User: What chemical problem does the site on Ypar27, a protein from Gammaproteobacteria, pose for a nanobody?

Target: MGRYDGPHFSTENEDVVSIWVATCPLTEIPDEYFEDNHDENDDTPFNQFSSDFGFGYYDHDLVEANRSENSKATSLTELLQPMSYSQSFLAKATQLADSLQIKESSYIFILYNFKYCQKTTGISESKYMRFLGVFPYVRAS

Starting nanobody: DVQLQESGGGLVQAGGSLRLSCAASGSILGFRNVGWWRQAPGKEREFVARILRPRITDLADSVKGRFTISIDSAENTLALQMNRLKPEDTAVYYCFAVRRRVYWGQGTQVTVSS

In silico complex, binder last:
Amino acid sequence: MGRYDGPHFSTENEDVVSIWVATCPLTEIPDEYFEDNHDENDDTPFNQFSSDFGFGYYDHDLVEANRSENSKATSLTELLQPMSYSQSFLAKATQLADSLQIKESSYIFILYNFKYCQKTTGISESKYMRFLGVFPYVRAS
Amino acid sequence: DVQLQESGGGLVQAGGSLRLSCAASGSILGFRNVGWWRQAPGKEREFVARILRPRITDLADSVKGRFTISIDSAENTLALQMNRLKPEDTAVYYCFAVRRRVYWGQGTQVTVSS
């Protein structure tokens, strides 16, 4: 593993999900924004998304994402509902989004067992994405 | 791009059984969140069942006790066993899998006659 000097937010000890939402149509986000740019060099952030939010690494097996049809914005409920364990966090996520006046989006990006801390990074928004929040989830049904 | 292919749909009498299968172009085992949704004519698409690997299954209340979802490791497919079928189970059944997007199959028709 390369050496990244910034903060690490992955966690083994907490079942939480960190959620980001697009603030623009998905067609405006560069195709490579979430794609790894550095297959041979491990000392930089995985991609522009992680760089914009001040972290380098996350477990690719713990990513889920969803997009709306034709980049047309749709409700966060519709985007979040297919996500793993969504029953345990959907209400809290949509309540927080409502309080922030985020009613809809074209794209969501979710990291499981990843506890983003904007107090540490000072970053809540990039050109394309807004950090919504961190939410506990329950594995058992 | 991942492609999902459903099979096993058809016409069956009420009280009968069907087994649906879904194969992924890469491998269905590569997904932690896989399952089935369905859509009846004129209705919204509704959740049916999912597996959250390694061992959690989730079923809609309307199918609990009648439907079973599983992964067939030998065939590398997701299966939905549907027993005691009712006319209200008539729908197009869609396989889904979640990773960096939600992937959907093209659907397979299940028709339950009375």
């Amino acid at each position: 593993m390369g050496r990244y000097d910034g903060p690490h937010f992955s966690t083994e000890n907490e079942d939480v999900v960190s959620i980001w939402v697009a603030t623009c149509p998905l067609t405006e986000i560069p195709d490579e924004y979430f794609e790894d740019n550095h297959d041979e060099n491990d000392d930089t952030p995985f991609n522009q998304f992680s760089s914009d939010f001040g972290f380098g690494y996350y477990d690719h097996d713990l990513v889920e994402a969803n997009r709306s049809e034709n980049s047309k914005a749709t409700s966060l409920t519709e985007l979040l509902q297919p996500m793993s364990y969504s029953q345990s966090f959907l209400a809290k996520a949509t309540q927080l989004a409502d309080s922030l006046q985020i009613k809809e989006s074209s794209y969501i990006f979710i990291l499981y067992n990843f506890k983003y801390c904007q107090k540490t990074t000072g970053i809540s928004e990039s050109k394309y994405m807004r950090f919504l929040g961190v939410f506990p989830y329950v594995r058992a049904s | 791009d991942v492609q999902l292919q459903e099979s096993g749909g058809g016409l069956v009498q009420a009280g009968g059984s069907l087994r649906l299968s879904c194969a992924a172009s890469g491998s269905i085992l590569g997904f932690r969140n896989v399952g089935w949704w369905r859509q009846a004519p004129g209705k919204e698409r509704e959740f049916v069942a999912r597996i959250l690997r390694p061992r959690i299954t989730d079923l809609a209340d309307s199918v609990k006790g009648r439907f079973t979802i599983s992964i067939d490791s030998a065939e590398n497919t997701l299966a939905l066993q549907m027993n005691r079928l009712k006319p209200e189970d008539t729908a197009v059944y869609y396989c889904f899998a979640v990773r960096r997007r939600v992937y959907w199959g093209q659907g397979t028709q299940v028709t339950v006659s009375s």

Model: The target offers a strand carrying opposite charges, Glu64 and Arg67, beside a largely nonpolar loop made of Pro82, Met83, Ser84 and Tyr85. A binder has to cover greasy surface while accommodating charges and exposed backbone. Every structure and outcome here reflects a computational prediction of the interface, with no laboratory measurement behind it. Numbering runs sequentially along each chain rather than by an antibody scheme, and all substitutions are in the binder.

User: What does Leu52→Gly do?

Model: Leu52, in CDR2, rests against the target's Ser84 and Tyr85. The substitution is predicted to be strongly deleterious, leaving no reliable binding pose. Glycine probably removes useful packing and may loosen the loop. The starting design remains the template, the best so far, on which each variant is built.

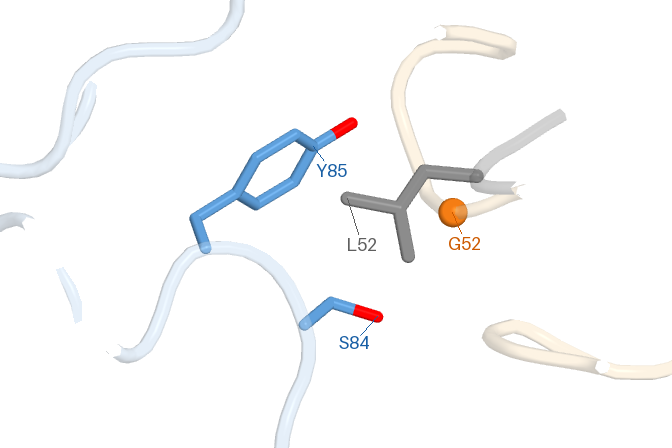
Leu52→Gly is overlaid on the earlier pose beside Ser84 and Tyr85, with old side chains gray, new ones orange and target residues blue. Throughout, dashed lines are the polar contacts of just the one model drawn; only those that persist from model to model count as bonds in the text.

User: And Leu52→Phe with Val98→Tyr?

Model: Leu52 covers that same patch, while Val98 in CDR3 contacts the target's Glu64 and Pro82. This variant scores far below the template and cannot be placed confidently. Either ring might crowd the interface.

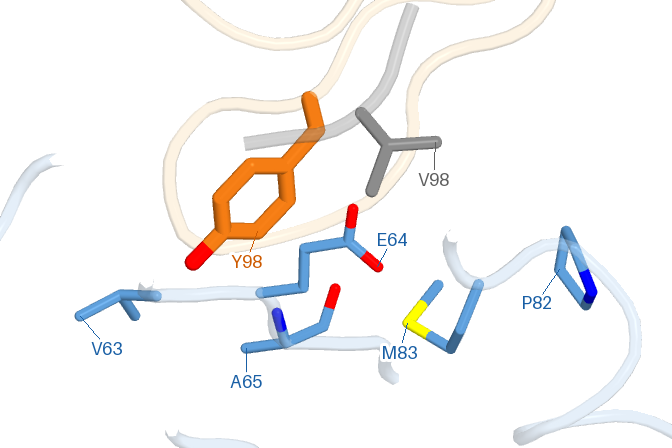
Val98→Tyr is shown with target residues Glu64, Pro82 and Met83.

User: What about Gly30→Ser and Asn33→Val in CDR1?

Model: Gly30 has no stable target contact, but Asn33 hydrogen-bonds to the target's Glu64, Ser84 and Pro82 backbone. The predicted effect is strongly negative, with an uncertain pose. Valine's side chain cannot make those bonds, a plausible cause, although serine may contribute.

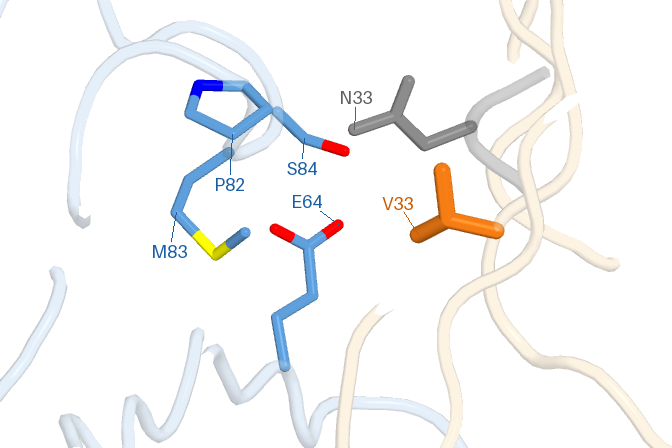
Asn33→Val is shown with target residues Glu64, Pro82 and Ser84.

User: How do Leu52→Pro and Ile56→Phe fare?

Model: In CDR2, Leu52 meets the target's Ser84 and Tyr85, and Ile56 its Arg139 and Ala140. The pair is predicted to be harmful. No dependable pose emerges to distinguish a backbone strained by proline from an ill-fitting ring.

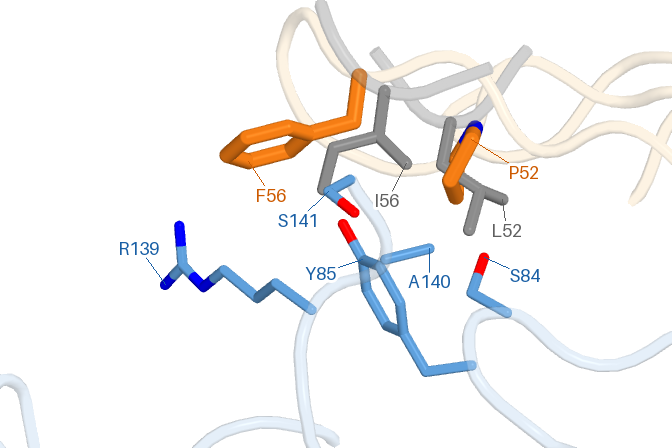
Leu52→Pro and Ile56→Phe appear with target residues Ser84, Tyr85, Arg139 and Ala140.

User: What happens with Asn33→Gln, Val98→Ile and Arg101→Glu?

Model: Asn33 bonds to the target's Glu64, Pro82 and Ser84, and Val98 lies against Glu64 and Pro82. Arg101, in CDR3, sits near another positive charge, the target's Arg67. This variant scores far above the template and replaces it.

Glu101 forms a salt bridge with Arg67 and a hydrogen bond to the target's Tyr107. Gln33 keeps the Pro82 and Ser84 bonds, and Ile98 packs against the target's Glu64 and Met83. Elsewhere in the binder, Arg32 gains a salt bridge to Glu64 and Arg53 a backbone hydrogen bond to Tyr85, while Arg50 loses its bonds to the target backbone. Turning repulsion into attraction probably helps, as may the larger aliphatic side chain, but this variant alone cannot divide the credit.

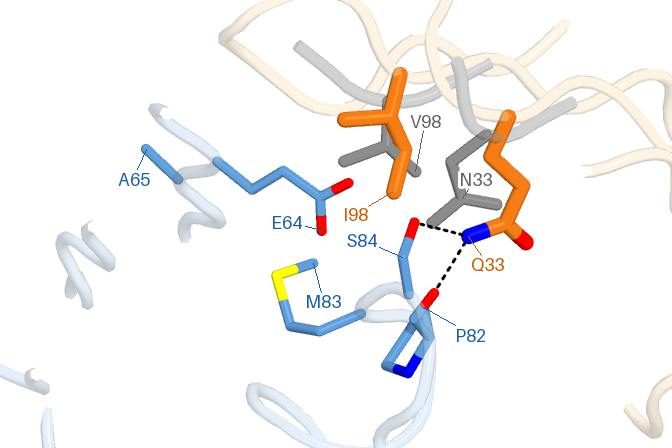
Asn33→Gln and Val98→Ile appear with target residues Glu64, Pro82, Met83 and Ser84.

User: What about Arg32→Thr, Arg50→Lys and Arg53→Phe?

Model: Arg32, in CDR1, pairs with the target's Glu64 and bonds to its Asp61 backbone. In CDR2, Arg50 only grazes the target, and Arg53 bonds through its backbone to Tyr85. The combination is predicted to be neutral and is not kept. Thr32 hydrogen-bonds to Glu64, Lys50 makes no lasting contact, and Phe53 brushes Tyr85. These arginines appear replaceable, perhaps partly because threonine preserves a polar link.

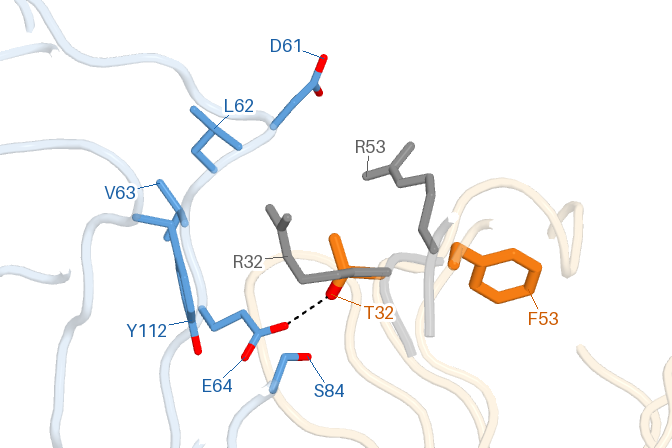
Arg32→Thr and Arg53→Phe appear with target residues Asp61, Glu64 and Ser84.

User: And Gln33→Leu alone?

Model: Gln33 hydrogen-bonds to the target's Ser84 and Pro82 backbone. The predicted effect is negative. Leucine merely packs against Ser84, and although the binder's Arg50 gains a bond to that residue's backbone, Arg53 loses its bond to Tyr85. This spot seems to need a polar partner, so glutamine stays.

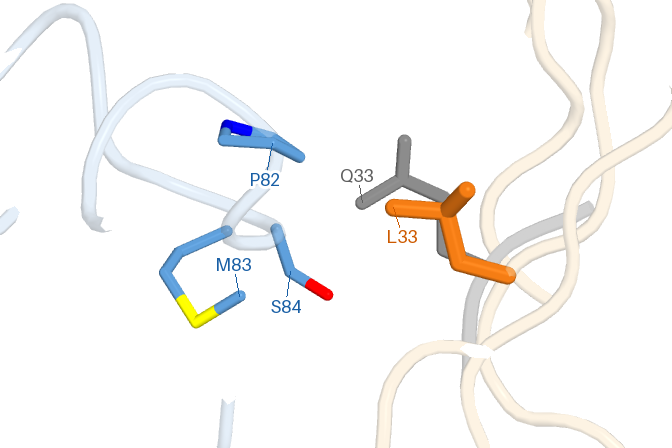
Gln33→Leu is shown with target residues Pro82, Met83 and Ser84.

User: What does Leu52→Tyr do?

Model: Leucine still lies against the target's Ser84 and Tyr85. Tyrosine is predicted to be beneficial and enters the template. It retains both contacts, reaches the target's Ala140 and hydrogen-bonds to the Tyr85 backbone. A ring tipped with a hydroxyl plausibly suits a patch offering both packing surface and exposed backbone.

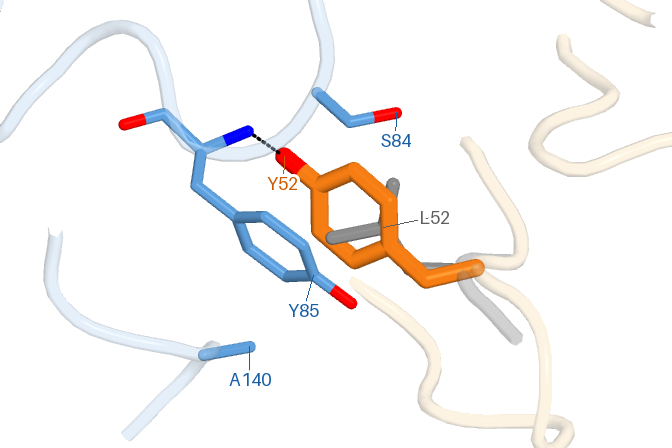
Leu52→Tyr is shown with target residues Ser84, Tyr85 and Ala140.

User: How about Tyr52→Phe, Arg100→His and Val102→Leu?

Model: Tyr52 has the contacts just described. In CDR3, Arg100 and Val102 both pair backbone to backbone with the target's Ala65. Arg100 also touches its Val63 and bonds to its Phe34 backbone, while Val102 touches Asn66. The variant scores far below the template.

The Ala65 pairing survives and Leu102 adds contact with Pro82 and Met83, but Phe52 retains only Tyr85 packing, and His100 loses arginine's other contacts. The binder's Arg32, Gln33 and Ile98 also shed contacts. Lost hydrogen bonds may matter, though no single cause is isolated.

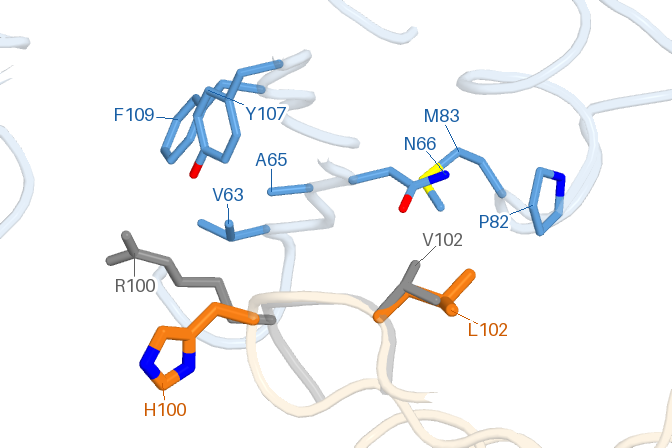
Arg100→His and Val102→Leu appear with target residues Val63, Ala65, Asn66 and Pro82.

User: What follows from Arg32→His, Ile56→Ser and Glu101→Thr?

Model: Arg32 engages the target's Asp61, Glu64 and Tyr112, Ile56 skims Ala140, and Glu101 holds Arg67 and Tyr107. Together the substitutions are predicted to be very harmful, and the pose becomes unreliable. Removing the salt bridges to both Glu64 and Arg67 is a possible explanation.

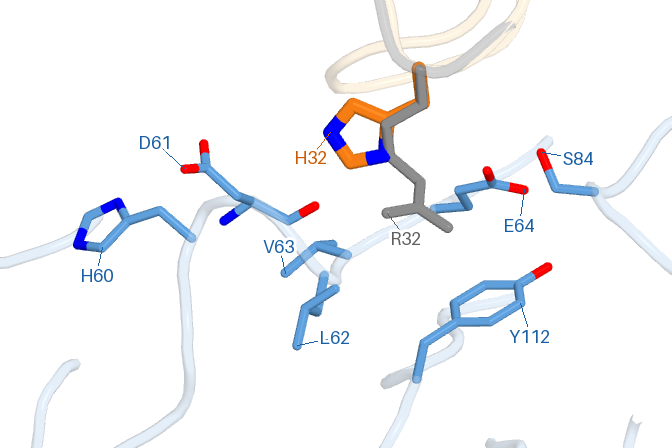
Arg32→His is overlaid on the earlier pose near target residues Asp61, Glu64 and Tyr112.

User: And Gln33→Val with Glu101→Thr?

Model: Gln33 bonds to the target's Pro82 and Ser84, and Glu101 to its Arg67 and Tyr107. The predicted effect is strongly negative, with no trustworthy pose. Both replacements are short and branched, and probably cannot stand in for the amide and the negative charge.

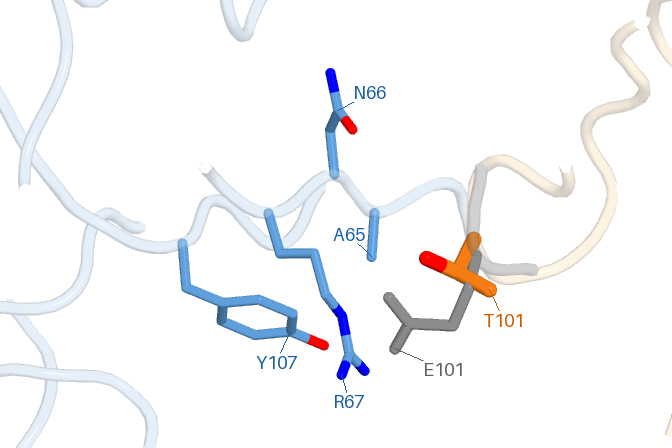
Glu101→Thr is shown with target residues Asn66, Arg67 and Tyr107.

User: What about Arg32→Lys with Val102→Leu?

Model: Arg32 contacts the target's Asp61, Glu64 and Tyr112, and Val102 its Ala65 and Asn66. This pair is predicted to be harmless but no gain, so the template stands. Lys32 bonds to the Asp61 and Val63 backbones without a salt bridge, Leu102 adds packing against Pro82 and Met83, and the binder's Arg100 bonds to the target's His60. Gains and losses may cancel.

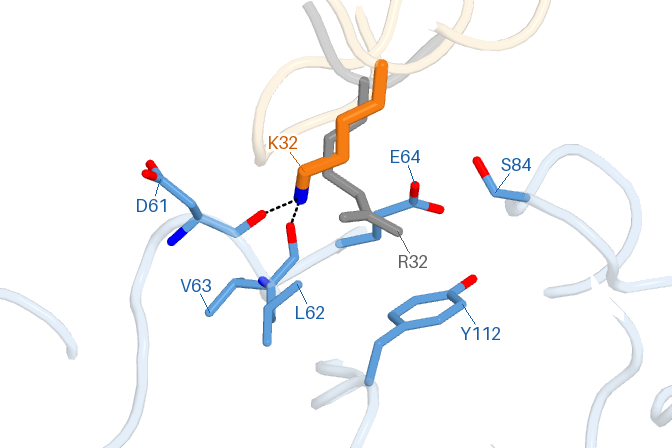
Arg32→Lys is shown with target residues Asp61, Val63 and Glu64.

User: How do Gln33→Ala, Arg55→Gly and Val102→Leu fare?

Model: Gln33 bonds to the target's Pro82 and Ser84, Arg55 in CDR2 has no consistent partner, and Val102 meets Ala65 and Asn66. The set is predicted to be strongly deleterious. Ala33 hardly reaches Ser84, Leu102 packs against Asn66 and Pro82 without the Ala65 bond, and the binder's Glu44 approaches the target's like-charged Glu78. Losing glutamine is a likely contributor, since leucine there also fares poorly.

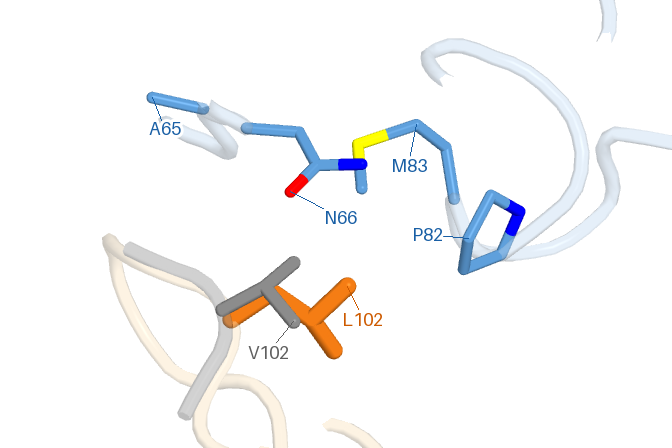
Val102→Leu is shown with target residues Ala65, Asn66 and Pro82.

User: What happens with Tyr52→Leu and Arg99→Phe?

Model: Tyr52 touches the target's Ser84, Tyr85 and Ala140, while Arg99 in CDR3 only brushes Val63. The variant scores above the template and takes its place. Leu52 packs against Ser84 and Tyr85 without tyrosine's hydrogen bond, and Phe99 has no persistent target contact, so the contacts do not explain the gain. Since tyrosine beats leucine when changed alone, Phe99 may help indirectly, perhaps by shaping CDR3.

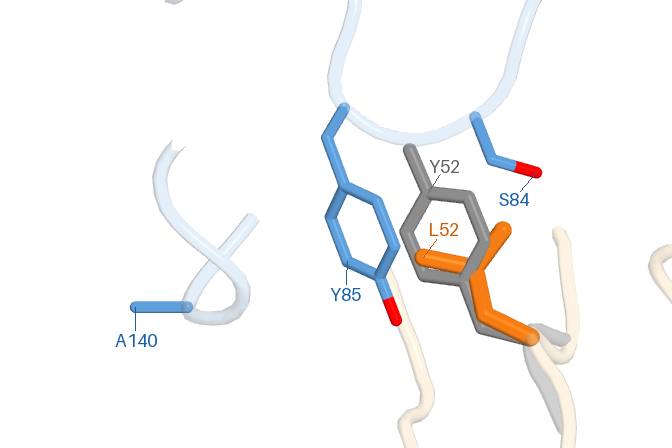
Tyr52→Leu is shown with target residues Ser84, Tyr85 and Ala140.

User: And Arg32→Glu with Leu52→Phe?

Model: Arg32 now touches the target's Leu62 as well as Asp61, Glu64 and Tyr112, and Leu52 covers Ser84 and Tyr85. A large negative effect is predicted, with no settled pose. Glutamate would probably be repelled by Asp61 and Glu64, though phenylalanine may share the blame.

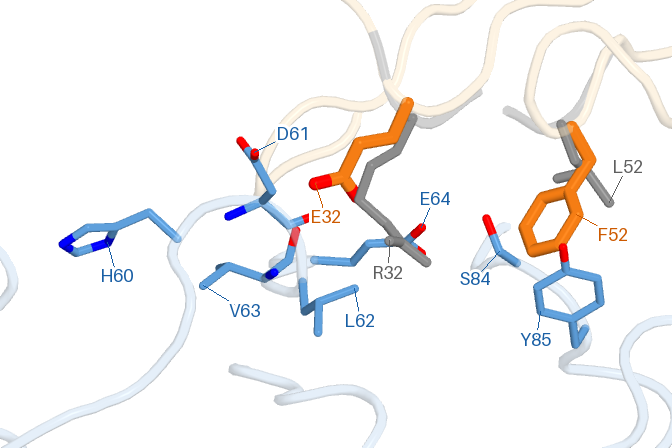
Arg32→Glu and Leu52→Phe are overlaid on the earlier pose near target residues Asp61, Glu64, Ser84 and Tyr85.

User: What about Arg50→Val, Arg53→His and Glu101→Tyr?

Model: Arg50 grazes the target's Pro82 and Met83, Arg53 now bonds to its Asp61 backbone, and Glu101 engages Arg67 and Tyr107. This variant scores far below the template. Val50 and His53 make no stable contacts, and Tyr101 keeps only the Tyr107 packing. Because other replacements at positions 50 and 53 are tolerated, the lost salt bridge is the leading suspect.

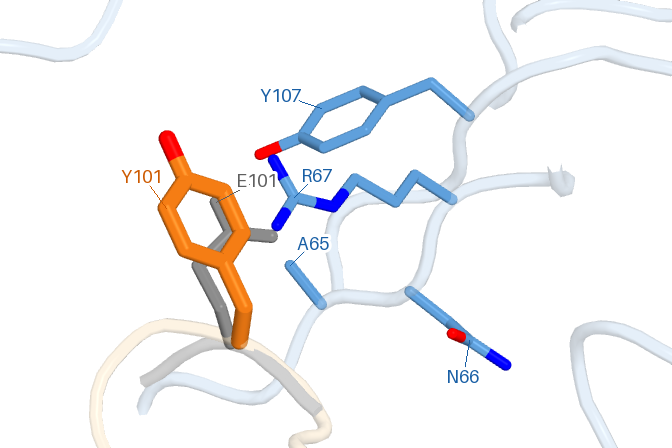
Glu101→Tyr is shown with target residues Asn66, Arg67 and Tyr107.

User: What does Arg32→Phe do alone?

Model: Arginine bonds to the target's Asp61 backbone, pairs with Glu64 and lies against Leu62 and Tyr112. The substitution is predicted to be deleterious. Phenylalanine only packs against Asp61. Given the neutral threonine and lysine variants, the likely problem is losing hydrogen bonding altogether in an acidic patch.

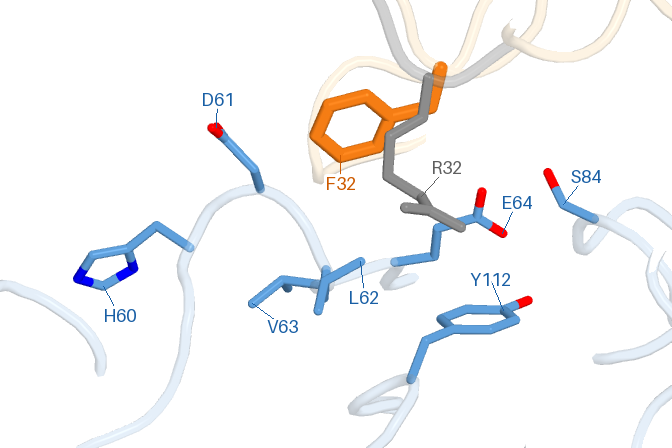
Arg32→Phe is shown with target residues Asp61, Leu62, Glu64 and Tyr112.

User: And Ile98→Val?

Model: Ile98 sits against the target's Glu64 and Met83. Trimming it by one carbon is predicted to be very harmful. Valine keeps Glu64 but misses Met83, and the binder's Arg32 and Glu101 lose their packing against the target's Tyr112 and Tyr107, respectively. New bonds from Arg100 to the target's His60, Asp61 and Val63 do not compensate. Isoleucine's extra reach apparently helps seat the wider interface.

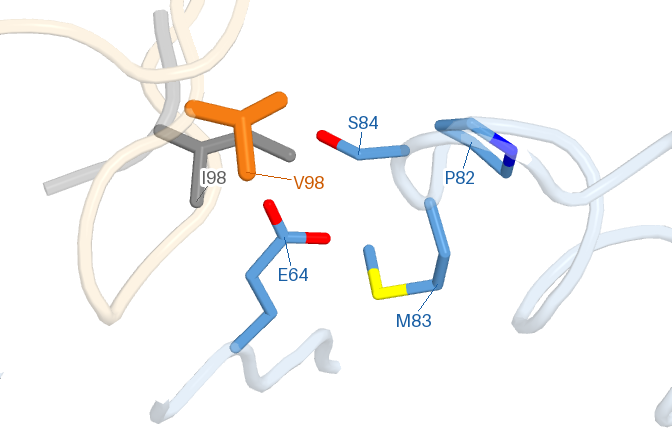
Ile98→Val is shown with target residues Glu64, Pro82 and Met83.

User: Which design is best overall?

Model: It carries Asn33→Gln, Val98→Ile, Arg99→Phe and Arg101→Glu, with leucine restored at position 52. It scores far above the starting design and has a confidently predicted interface.

Final nanobody: DVQLQESGGGLVQAGGSLRLSCAASGSILGFRQVGWWRQAPGKEREFVARILRPRITDLADSVKGRFTISIDSAENTLALQMNRLKPEDTAVYYCFAIFREVYWGQGTQVTVSS

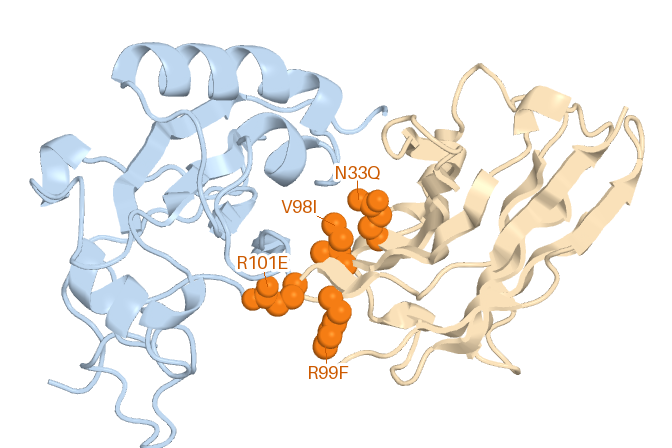
The whole complex shows the target in pale blue and the binder in pale orange, with side chains that differ from the start as orange spheres.

User: What does this target want from a binder?

Model: The predictions favor a CDR3 whose backbone pairs with the target's Ala65 through positions 100 and 102, with isoleucine at 98 reaching Met83 and glutamate at 101 facing Arg67 and Tyr107. In CDR1, they favor a hydrogen-bond donor such as arginine at 32, near the target's Asp61 and Glu64, and glutamine at 33 for Pro82 and Ser84. Position 52 suits leucine or tyrosine against the target's Tyr85, while phenylalanine at 99 seems helpful for unclear reasons.

They disfavor glycine at 52, valine at 98, leucine at 33 and phenylalanine at 32. Less certainly, because the evidence comes from combined substitutions, they also disfavor an acid at 32 and giving up the negative charge at 101.